Mutating an antibody Fv against an Algoriphagus nucleotidyltransferase

The surface that the binder covers on its target, a putative nucleotidyltransferase from Algoriphagus, is formed by helices together with neighbouring strands and loops. All structures and outcomes here are computed, and none has been tested by experiment.

Target sequence: MIRFGLTDKVIKSLNRVFQLHPNVERVIIYGSRAKGNFLPNSDIDLVIQGENVNFSELLEIENELDELLLPYQIDLSLFHFLSSSKDLLGHIERVGKTFFKKNSLKIEA

Starting Fv sequence: VH: QVQLQESGPGLVKPSQTLSLTCTVSAYSITSGYYWNWIRQHPGKGLEWIGYIGSSGSTNYNPSLKSRVTISRDTSKNQFSLKLSSVTAADTAVYYCARGLRRHPFDSWGQGTTLTVSS VL: DIQMTQSPSSLSASVGDRVTITCRASQNIKFKLAWYQQKPGKVPKPLIYSASSLLSGVPSRFSGSGSGTDFTLTISSLQPEDVATYFCHQSRSYPRTFGAGTKLELK

The two are predicted to dock like this:
């Protein structure tokens, strides 16, 4: 099964990284892979939603994605830090699609 | 927090090989990230020299590639720069820095001045 | 290689002035633009990443804007401690490249 020009195996690998970071609430894919006009080697353009994700955690996540050694360039940004990027915000609003959503199951001790 | 510290000679003669070492503490250079060398010429901007990644892979600025070798000693948690056939144009402050592929460098050494002078 | 053209090369301004520094990339770098501040005798310090995101501890008078090829650093009200050289830096592709810098001085 292929979504955004990516196999399920690739998508699951990326999502395992996001699952390790509880502050990540949602990840949105945008750009050519969200629009459907991608090339085989197009970037994977992702934006993280999560108000408690700071710059240090962004770097940790990107490092963990790099360690997957996938044959893709991954462009990772924080949604709440794009306030002055009105063109990108508009693009994400128009074409962005949910790539990852935090498991909503609550575990109580 | 990760700390980086450069060491090496302050003065090198023309045509010699510059050798610098960056000692990294509080993070293993094999655990992640890219380990970079960056230099700043007097009165000029910054120039990225190259990196060695946590996997041992290297990438060099094409403008310097024929003269640059970056290596590491994982047992000492160090990575090193060798720049061959130096000239006065190689006089600069040399920094080591940690970064990721698509982000600014998040940790820098204090820099070490290298002067190439006969 | 992506060339980063930064202007002006130097700038004098008074305390309280609005200061604008620009950076232009020779190719689309999306949002992979950072701004560094370097005070005399110090290492470069990142101020802004992803074009517009302020790092922790950076005063709110600093702001960044832009995407693609055209980027701006703004200081809304210049303070004496803002005397420094400012560099832009692209992290979209290798080699990583920097603007030539803008030396900001007080009048």
């Amino acid at each position: 099964m292929i979504r955004f020009g990516l196999t399920d195996k690739v998508i699951k690998s990326l999502n395992r990284v996001f699952q390790l970071h509880p502050n990540v609430e949602r990840v949105i894919i945008y750009g050519s892979r969200a629009k459907g006009n991608f090339l085989p080697n197009s970037d994977i353009d992702l934006v993280i939603q999560g108000e408690n994700v700071n710059f240090s955690e962004l770097l940790e996540i990107e490092n963990e994605l790099d360690e997957l050694l996938l044959p893709y360039q991954i462009d990772l940004s924080l949604f709440h830090f794009l306030s002055s990027s009105k063109d990108l915000l508009g693009h994400i609003e128009r074409v962005g699609k949910t790539f990852f959503k935090k498991n909503s199951l609550k575990i109580e001790a | 927090q990760v700390q980086l510290q450069e060491s090496g000679p302050g003065l090198v003669k023309p045509s010699q090989t510059l050798s610098l070492t960056c000692t990294v503490s509080a993070y293993s250079i094999t655990s992640g990230y890219y380990w970079n060398w960056i230099r700043q010429h007097p009165g000029k901007g910054l120039e990225w020299i190259g990196y060695i990644g946590s996997s041992g892979s290297t990438n060099y600025n094409p403008s310097l590639k024929s003269r640059v070798t970056i290596s590491r000693d994982t047992s000492k948690n160090q990575f090193s720069l060798k720049l061959s056939s130096v000239t006065a144009a190689d006089t600069a402050v040399y920094y080591c820095a940690r970064g990721l592929r698509r982000h600014p460098f998040d940790s820098w050494g204090q820099g070490t001045t290298l002067t190439v002078s006969s | 290689d992506i060339q980063m053209t930064q202007s002006p090369s130097s700038l004098s301004a008074s305390v309280g002035d609005r200061v604008t520094i620009t950076c232009r990339a020779s190719q689309n770098i999306k949002f992979k633009l950072a701004w560094y501040q370097q005070k005399p005798g110090k290492v470069p310090k990142p101020l802004i990443y992803s074009a517009s995101s302020l790092l922790s501890g950076v005063p709110s008078r600093f702001s960044g804007s832009g995407s693609g090829t055209d980027f701006t650093l703004t200081i809304s009200s210049l303070q004496p401690e803002d005397v420094a050289t400012y560099f832009c830096h692209q992290s979209r592709s290798y080699p990583r490249t920097f603007g030539a810098g803008t030396k900001l001085e007080l009048k």

Heavy and light chain residues carry the prefixes H: and L:, and target residues carry none. Numbering is sequential along each chain and follows no antibody scheme.

Trial 1. L:Lys30Arg exchanges one basic side chain for another in CDR-L1. The starting design has no reliable pose, so the lysine has no assignable partners. The mutation is likely a wash. The pose remains uncertain, and the lysine is kept.

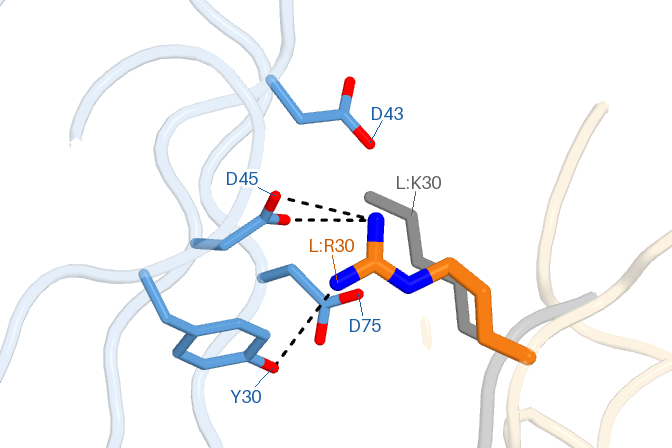
L:Lys30Arg near target Tyr30, Asp43, Asp45 and Asp75, with the old side chain gray, the new one orange and target residues blue. The close-ups each come from a single predicted structure, whose polar contacts are dashed; the text goes by what most predictions agree on, which may be fewer bonds.

Trial 2. H:Asp106Gly + L:Phe31Gly + L:Leu55Val trims side chains in CDR-H3, CDR-L1 and CDR-L2, whose contacts are likewise unknown. The target is expected to be bound less well than by the starting design. No dependable pose emerges to explain why.

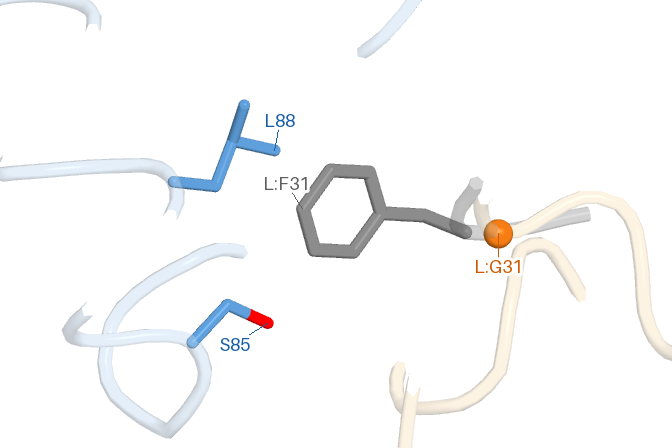
L:Phe31Gly with target Ser85 and Leu88.

Trial 3. L:Ser53Tyr replaces a small CDR-L2 residue, still without defined partners, with an aromatic one. With it in place, predicted binding is stronger than for the starting design. The complex now has a credible pose, with the tyrosine against Phe55 and Phe81. Its broad ring probably anchors the Fv on these helical residues as serine could not. This becomes the best design so far.

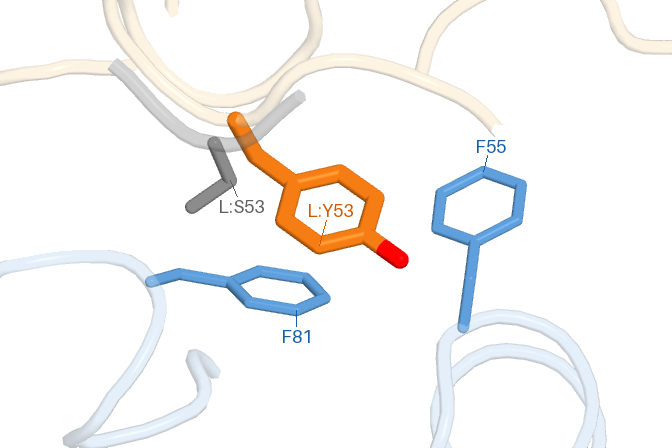
L:Ser53Tyr with target Phe55 and Phe81.

Trial 4. L:Phe31Tyr adds a hydroxyl to a ring that rests on Ser77, Leu82 and Leu88. Modelled binding is essentially unaltered. The tyrosine keeps only the Leu88 contact, while L:Ser52 gains a hydrogen bond to Ser85. Loss and gain may cancel, and the phenylalanine stays.

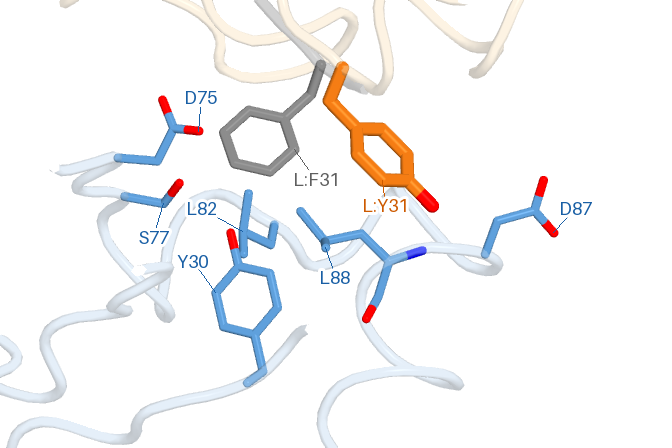
L:Phe31Tyr with target Ser77, Leu82 and Leu88.

Trial 5. L:Tyr53Leu puts an aliphatic side chain in place of the ring lying against Phe55 and Phe81. What it produces is weaker predicted binding, and the pose becomes uncertain. Hydrophobicity alone seems insufficient here, perhaps because leucine lacks the reach and flat face of tyrosine.

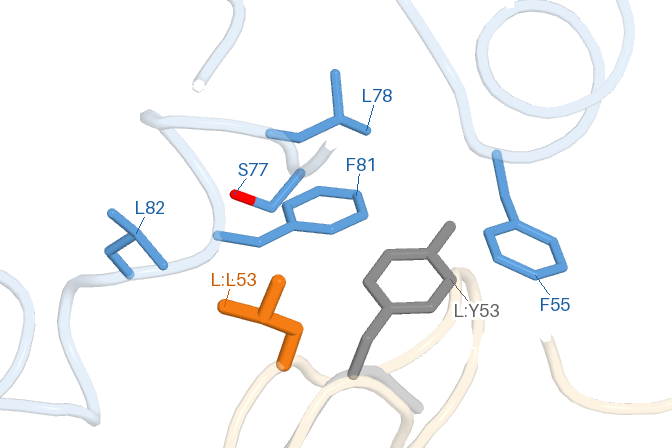
L:Tyr53Leu with target Phe55 and Phe81.

Trial 6. H:Tyr33Lys + L:Lys30Glu + L:Lys32Asp alters a CDR-H1 residue with a backbone hydrogen bond to Asn63, and two CDR-L1 lysines that form salt bridges with Asp45 and Asp75, respectively. For predicted binding, the combination is severely detrimental. No reliable pose survives. Repulsion between the new carboxylates and the target's aspartates is a plausible cause, although the heavy chain mutation may contribute.

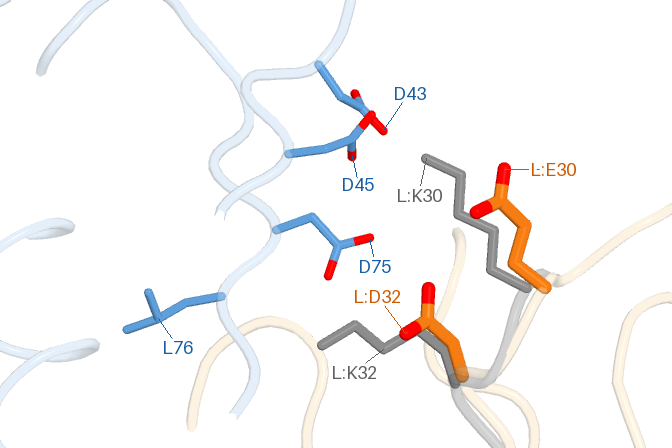
L:Lys30Glu + L:Lys32Asp, laid onto the earlier design's pose, with target Asp43, Asp45 and Asp75.

Trial 7. H:Tyr33Asn + H:Arg102His + L:Lys32Asn again changes the partners of Asn63 and Asp75, along with a CDR-H3 arginine that lies against Gln73 and hydrogen-bonds to it. The set is likely a setback. The Fv can no longer be placed with confidence. Losing positive charge beside an acidic surface may be responsible, but the mutations cannot be judged separately.

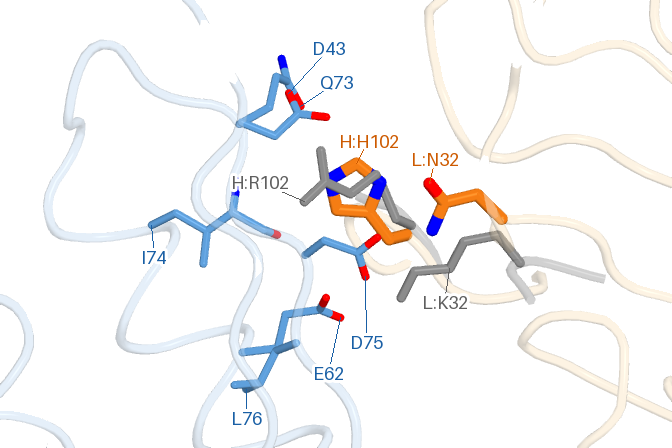
H:Arg102His + L:Lys32Asn with target Asp43, Gln73 and Asp75.

Trial 8. H:Gly32Ala adds a methyl group where CDR-H1 only grazes Asn63 and Glu67. The target is predicted to be bound less well than by the best design so far, and the pose is unresolved. Such faint contacts do not explain the result; the loop may need the backbone freedom of glycine.

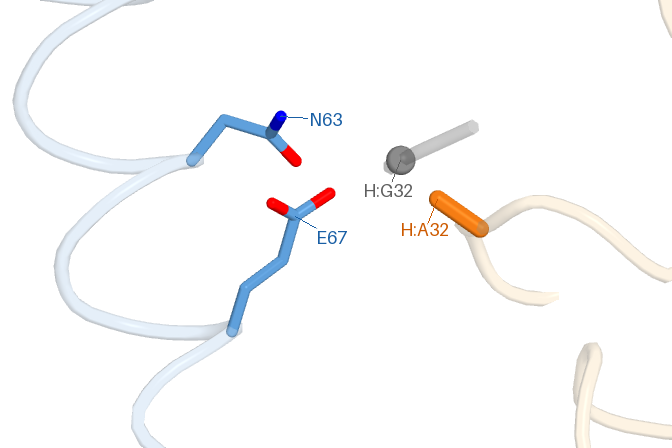
H:Gly32Ala with target Asn63 and Glu67.

Trial 9. H:Ser31Tyr + L:Phe31Asp + L:Tyr53Leu changes a serine at the fringe of Asn63 and Glu67, the ring on Ser77, Leu82 and Leu88, and the ring on Phe55 and Phe81. With these in place, computed binding is weaker, and no settled pose is found. L:Tyr53Leu was unfavorable alone and could account for this, so little can be inferred about the others.

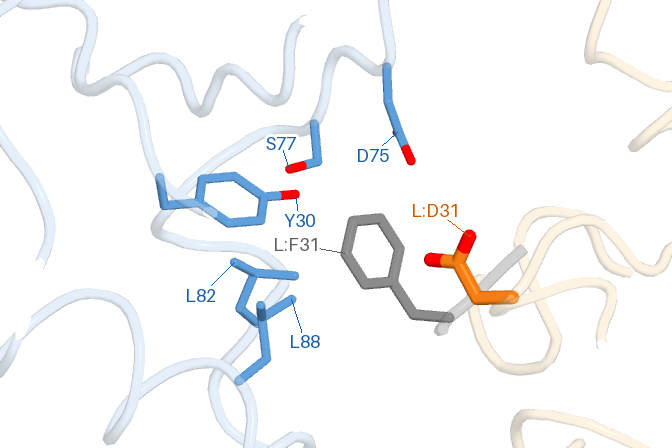
L:Phe31Asp with target Ser77, Leu82 and Leu88.

Trial 10. H:Arg102Lys keeps the positive charge but removes the guanidinium group from the residue contacting Gln73. Predicted binding is reduced, and the pose becomes doubtful. Lysine is evidently no simple substitute for arginine here, though the contacts do not establish why.

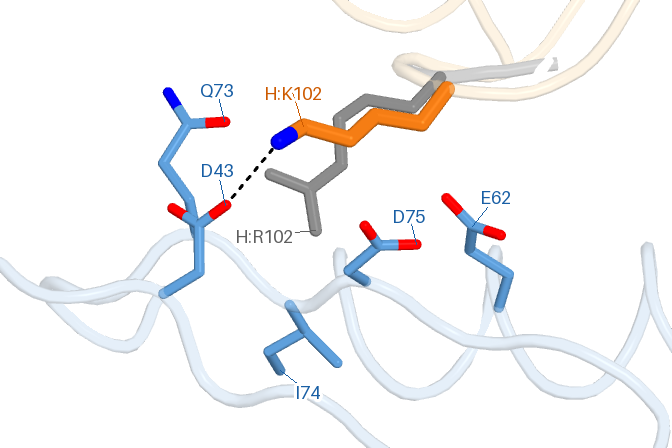
H:Arg102Lys with target Asp43, Gln73 and Asp75.

Trial 11. H:Arg102Leu + L:Ser52Asn + L:Leu55Gln replaces that arginine and two CDR-L2 residues. The serine hydrogen-bonds to Ser84 and the Phe81 backbone, and the leucine leans on Phe55. The result is much weaker modelled binding, without a trustworthy pose. Disturbing CDR-L2 on both sides of L:Tyr53 may loosen its hold on the aromatic patch, though no mutation is isolated.

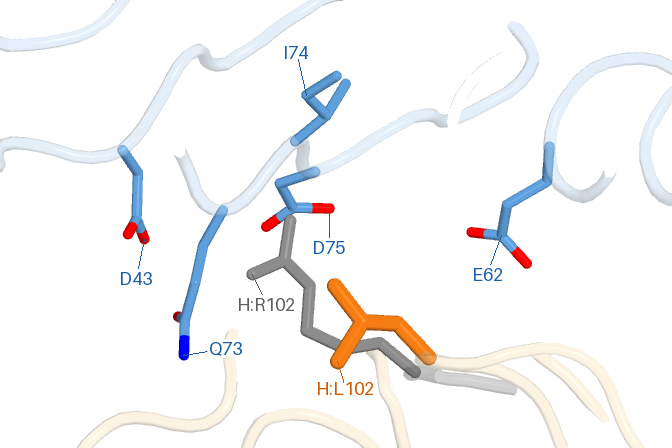
H:Arg102Leu with target Asp43, Gln73 and Asp75.

Trial 12. H:Ser31Asn + H:Gly32Tyr + L:Tyr53Ile enlarges the CDR-H1 residues that brush Asn63 and Glu67 and replaces the ring on Phe55 and Phe81. As far as predicted binding goes, this is strongly detrimental. The pose is again indeterminate. The outcome agrees with trials 5 and 8, where replacing either L:Tyr53 or H:Gly32 was unfavorable.

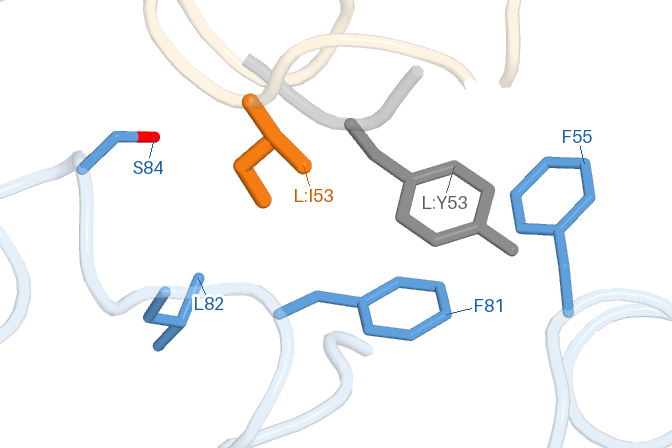
L:Tyr53Ile with target Phe55 and Phe81.

Trial 13. H:Arg102Gly + L:Phe31Asn + L:Arg92Lys changes the partner of Gln73, the ring on Ser77, Leu82 and Leu88, and a CDR-L3 arginine salt-bridged to Asp43. The combination is likely neutral. Neither the glycine nor the lysine holds a lasting contact, and the asparagine only skims the ring's former partners. The contacts do not explain this tolerance, especially after trial 10, but it suggests that these side chains are not indispensable in this pose. The mutations are not retained.

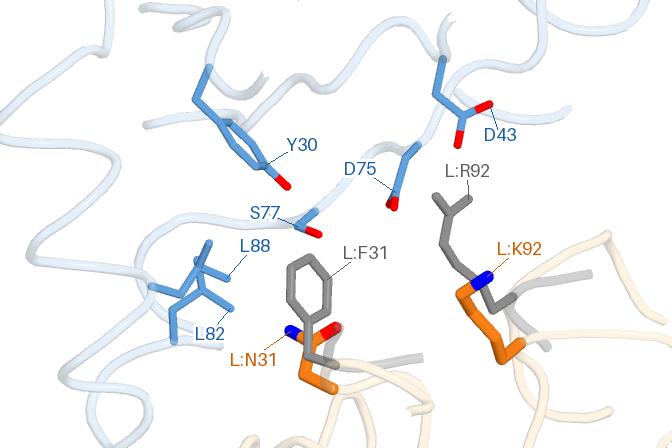
L:Phe31Asn + L:Arg92Lys with target Asp43, Ser77, Leu82 and Leu88.

Trial 14. L:Leu55Phe makes the CDR-L2 leucine that touches target Phe55 aromatic. The target is expected to be bound less well than by the best design so far. No firm pose remains. The larger, stiffer side chain may not fit a spot that accommodates leucine.

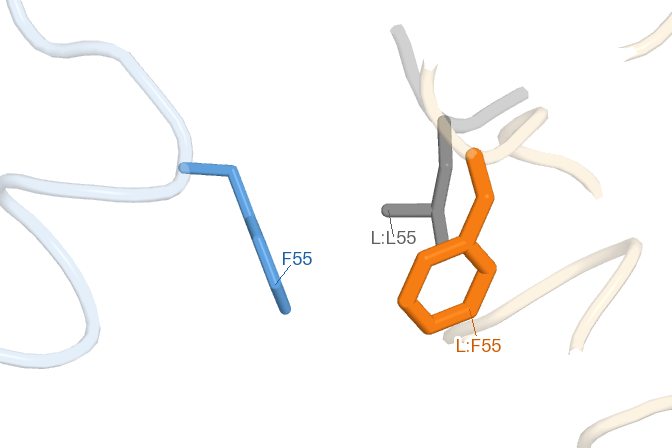
L:Leu55Phe with target Phe55.

Trial 15. H:Tyr33Gly + H:Leu100Gly + L:Lys32Arg changes the tyrosine whose backbone bonds to Asn63, a CDR-H3 leucine resting on Leu59, Glu62 and Asn63, and the lysine paired with Asp75. With these in place, predicted binding is far stronger. The pose shifts, leaving both glycines in only light contact with the helix around Leu59. L:Arg32 keeps the Asp75 salt bridge and adds hydrogen bonds to Ser77 and the Leu76 backbone. H:Tyr27 now packs against Ser56 and Glu60 and bonds to the Ser56 backbone, while H:His103 loses its packing on Leu59 and Glu62, and L:Lys30 its bridge to Asp45. Removing bulk may let the Fv reseat while arginine grips the strand, but the credit cannot be divided. All three mutations are carried forward.

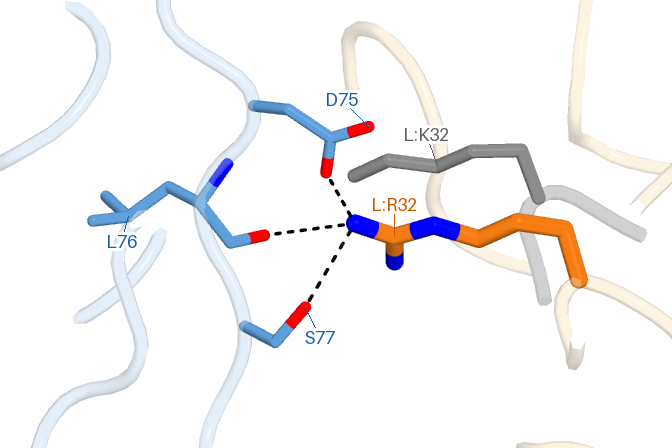
L:Lys32Arg with target Asp75, Leu76 and Ser77.

Trial 16. H:Ser55Lys + H:Arg102Thr + L:Arg32Gly replaces a CDR-H2 serine that just reaches Asn63, the CDR-H3 arginine now bridging Asp43 and Asp75, and the arginine holding Asp75, Leu76 and Ser77. Computed binding is greatly reduced. The lysine lies against Glu67 and the threonine hydrogen-bonds to Glu62, but the glycine has no stable partner. H:Gly33 and H:Tyr34 gain bonds to Asn63 and Asp66, respectively, while H:Tyr27 loses its Ser56 bond and Glu60 packing, and H:Ser31 its bond to Asn63. The new contacts probably cannot make up for removing both arginines from the acidic strands.

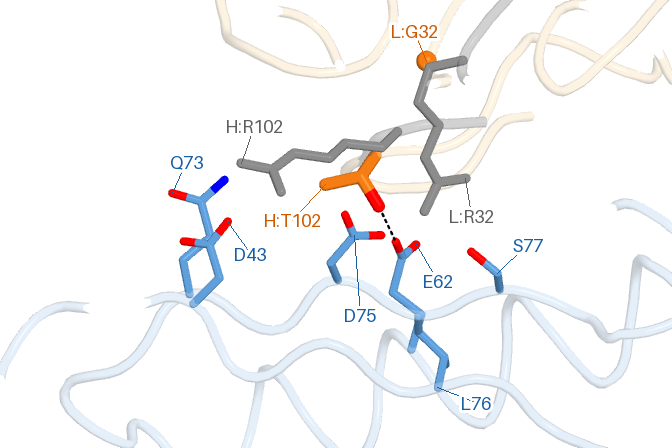
H:Arg102Thr + L:Arg32Gly with target Asp43, Glu62, Asp75 and Ser77.

The best design overall comes from trial 15 and carries H:Tyr33Gly + H:Leu100Gly + L:Lys32Arg + L:Ser53Tyr. It has a confidently modelled interface and is predicted to bind far better than the starting Fv.

Final Fv sequence: VH: QVQLQESGPGLVKPSQTLSLTCTVSAYSITSGGYWNWIRQHPGKGLEWIGYIGSSGSTNYNPSLKSRVTISRDTSKNQFSLKLSSVTAADTAVYYCARGGRRHPFDSWGQGTTLTVSS VL: DIQMTQSPSSLSASVGDRVTITCRASQNIKFRLAWYQQKPGKVPKPLIYSASYLLSGVPSRFSGSGSGTDFTLTISSLQPEDVATYFCHQSRSYPRTFGAGTKLELK

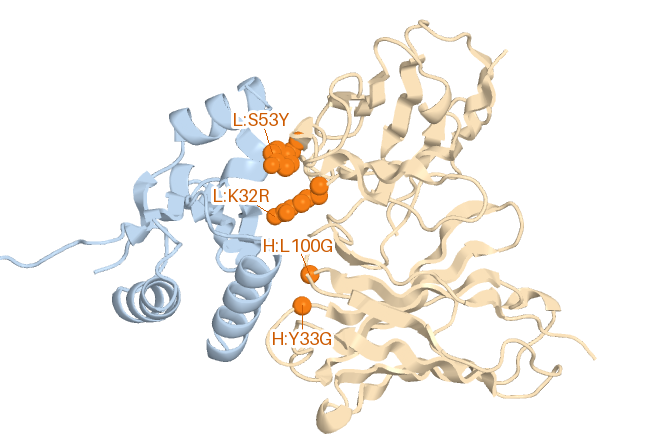
The whole final complex, with the target pale blue, the binder pale orange and side chains that differ from the start as orange spheres.

The predictions favor a binder that serves three parts of this target. The aromatic patch takes a ring at L:53, where tyrosine finally packs on His80 and Phe81, supported by L:Tyr49, by L:Ser52 bonding to Ser84, and by H:His103 and H:Asp106 against Phe55. The acidic strand residues Asp43 and Asp75 take positive charge, supplied by arginines at L:32, L:92 and H:102. The helix from Ser56 to Asp66 takes hydrogen bonds and packing from H:Tyr27, H:Arg98 and H:Arg101, with glycines at H:33 and H:100, although those glycines were never tested alone. L:Phe31 covers Leu82 and Leu88 but appears more replaceable.

The predictions argue against aliphatic residues at L:53, phenylalanine at L:55, lysine at H:102 and enlargement of H:Gly32. On the weaker evidence of combined mutations, they also disfavor acidic residues at L:30 and L:32, and any uncharged replacement at L:32, which faces Asp75.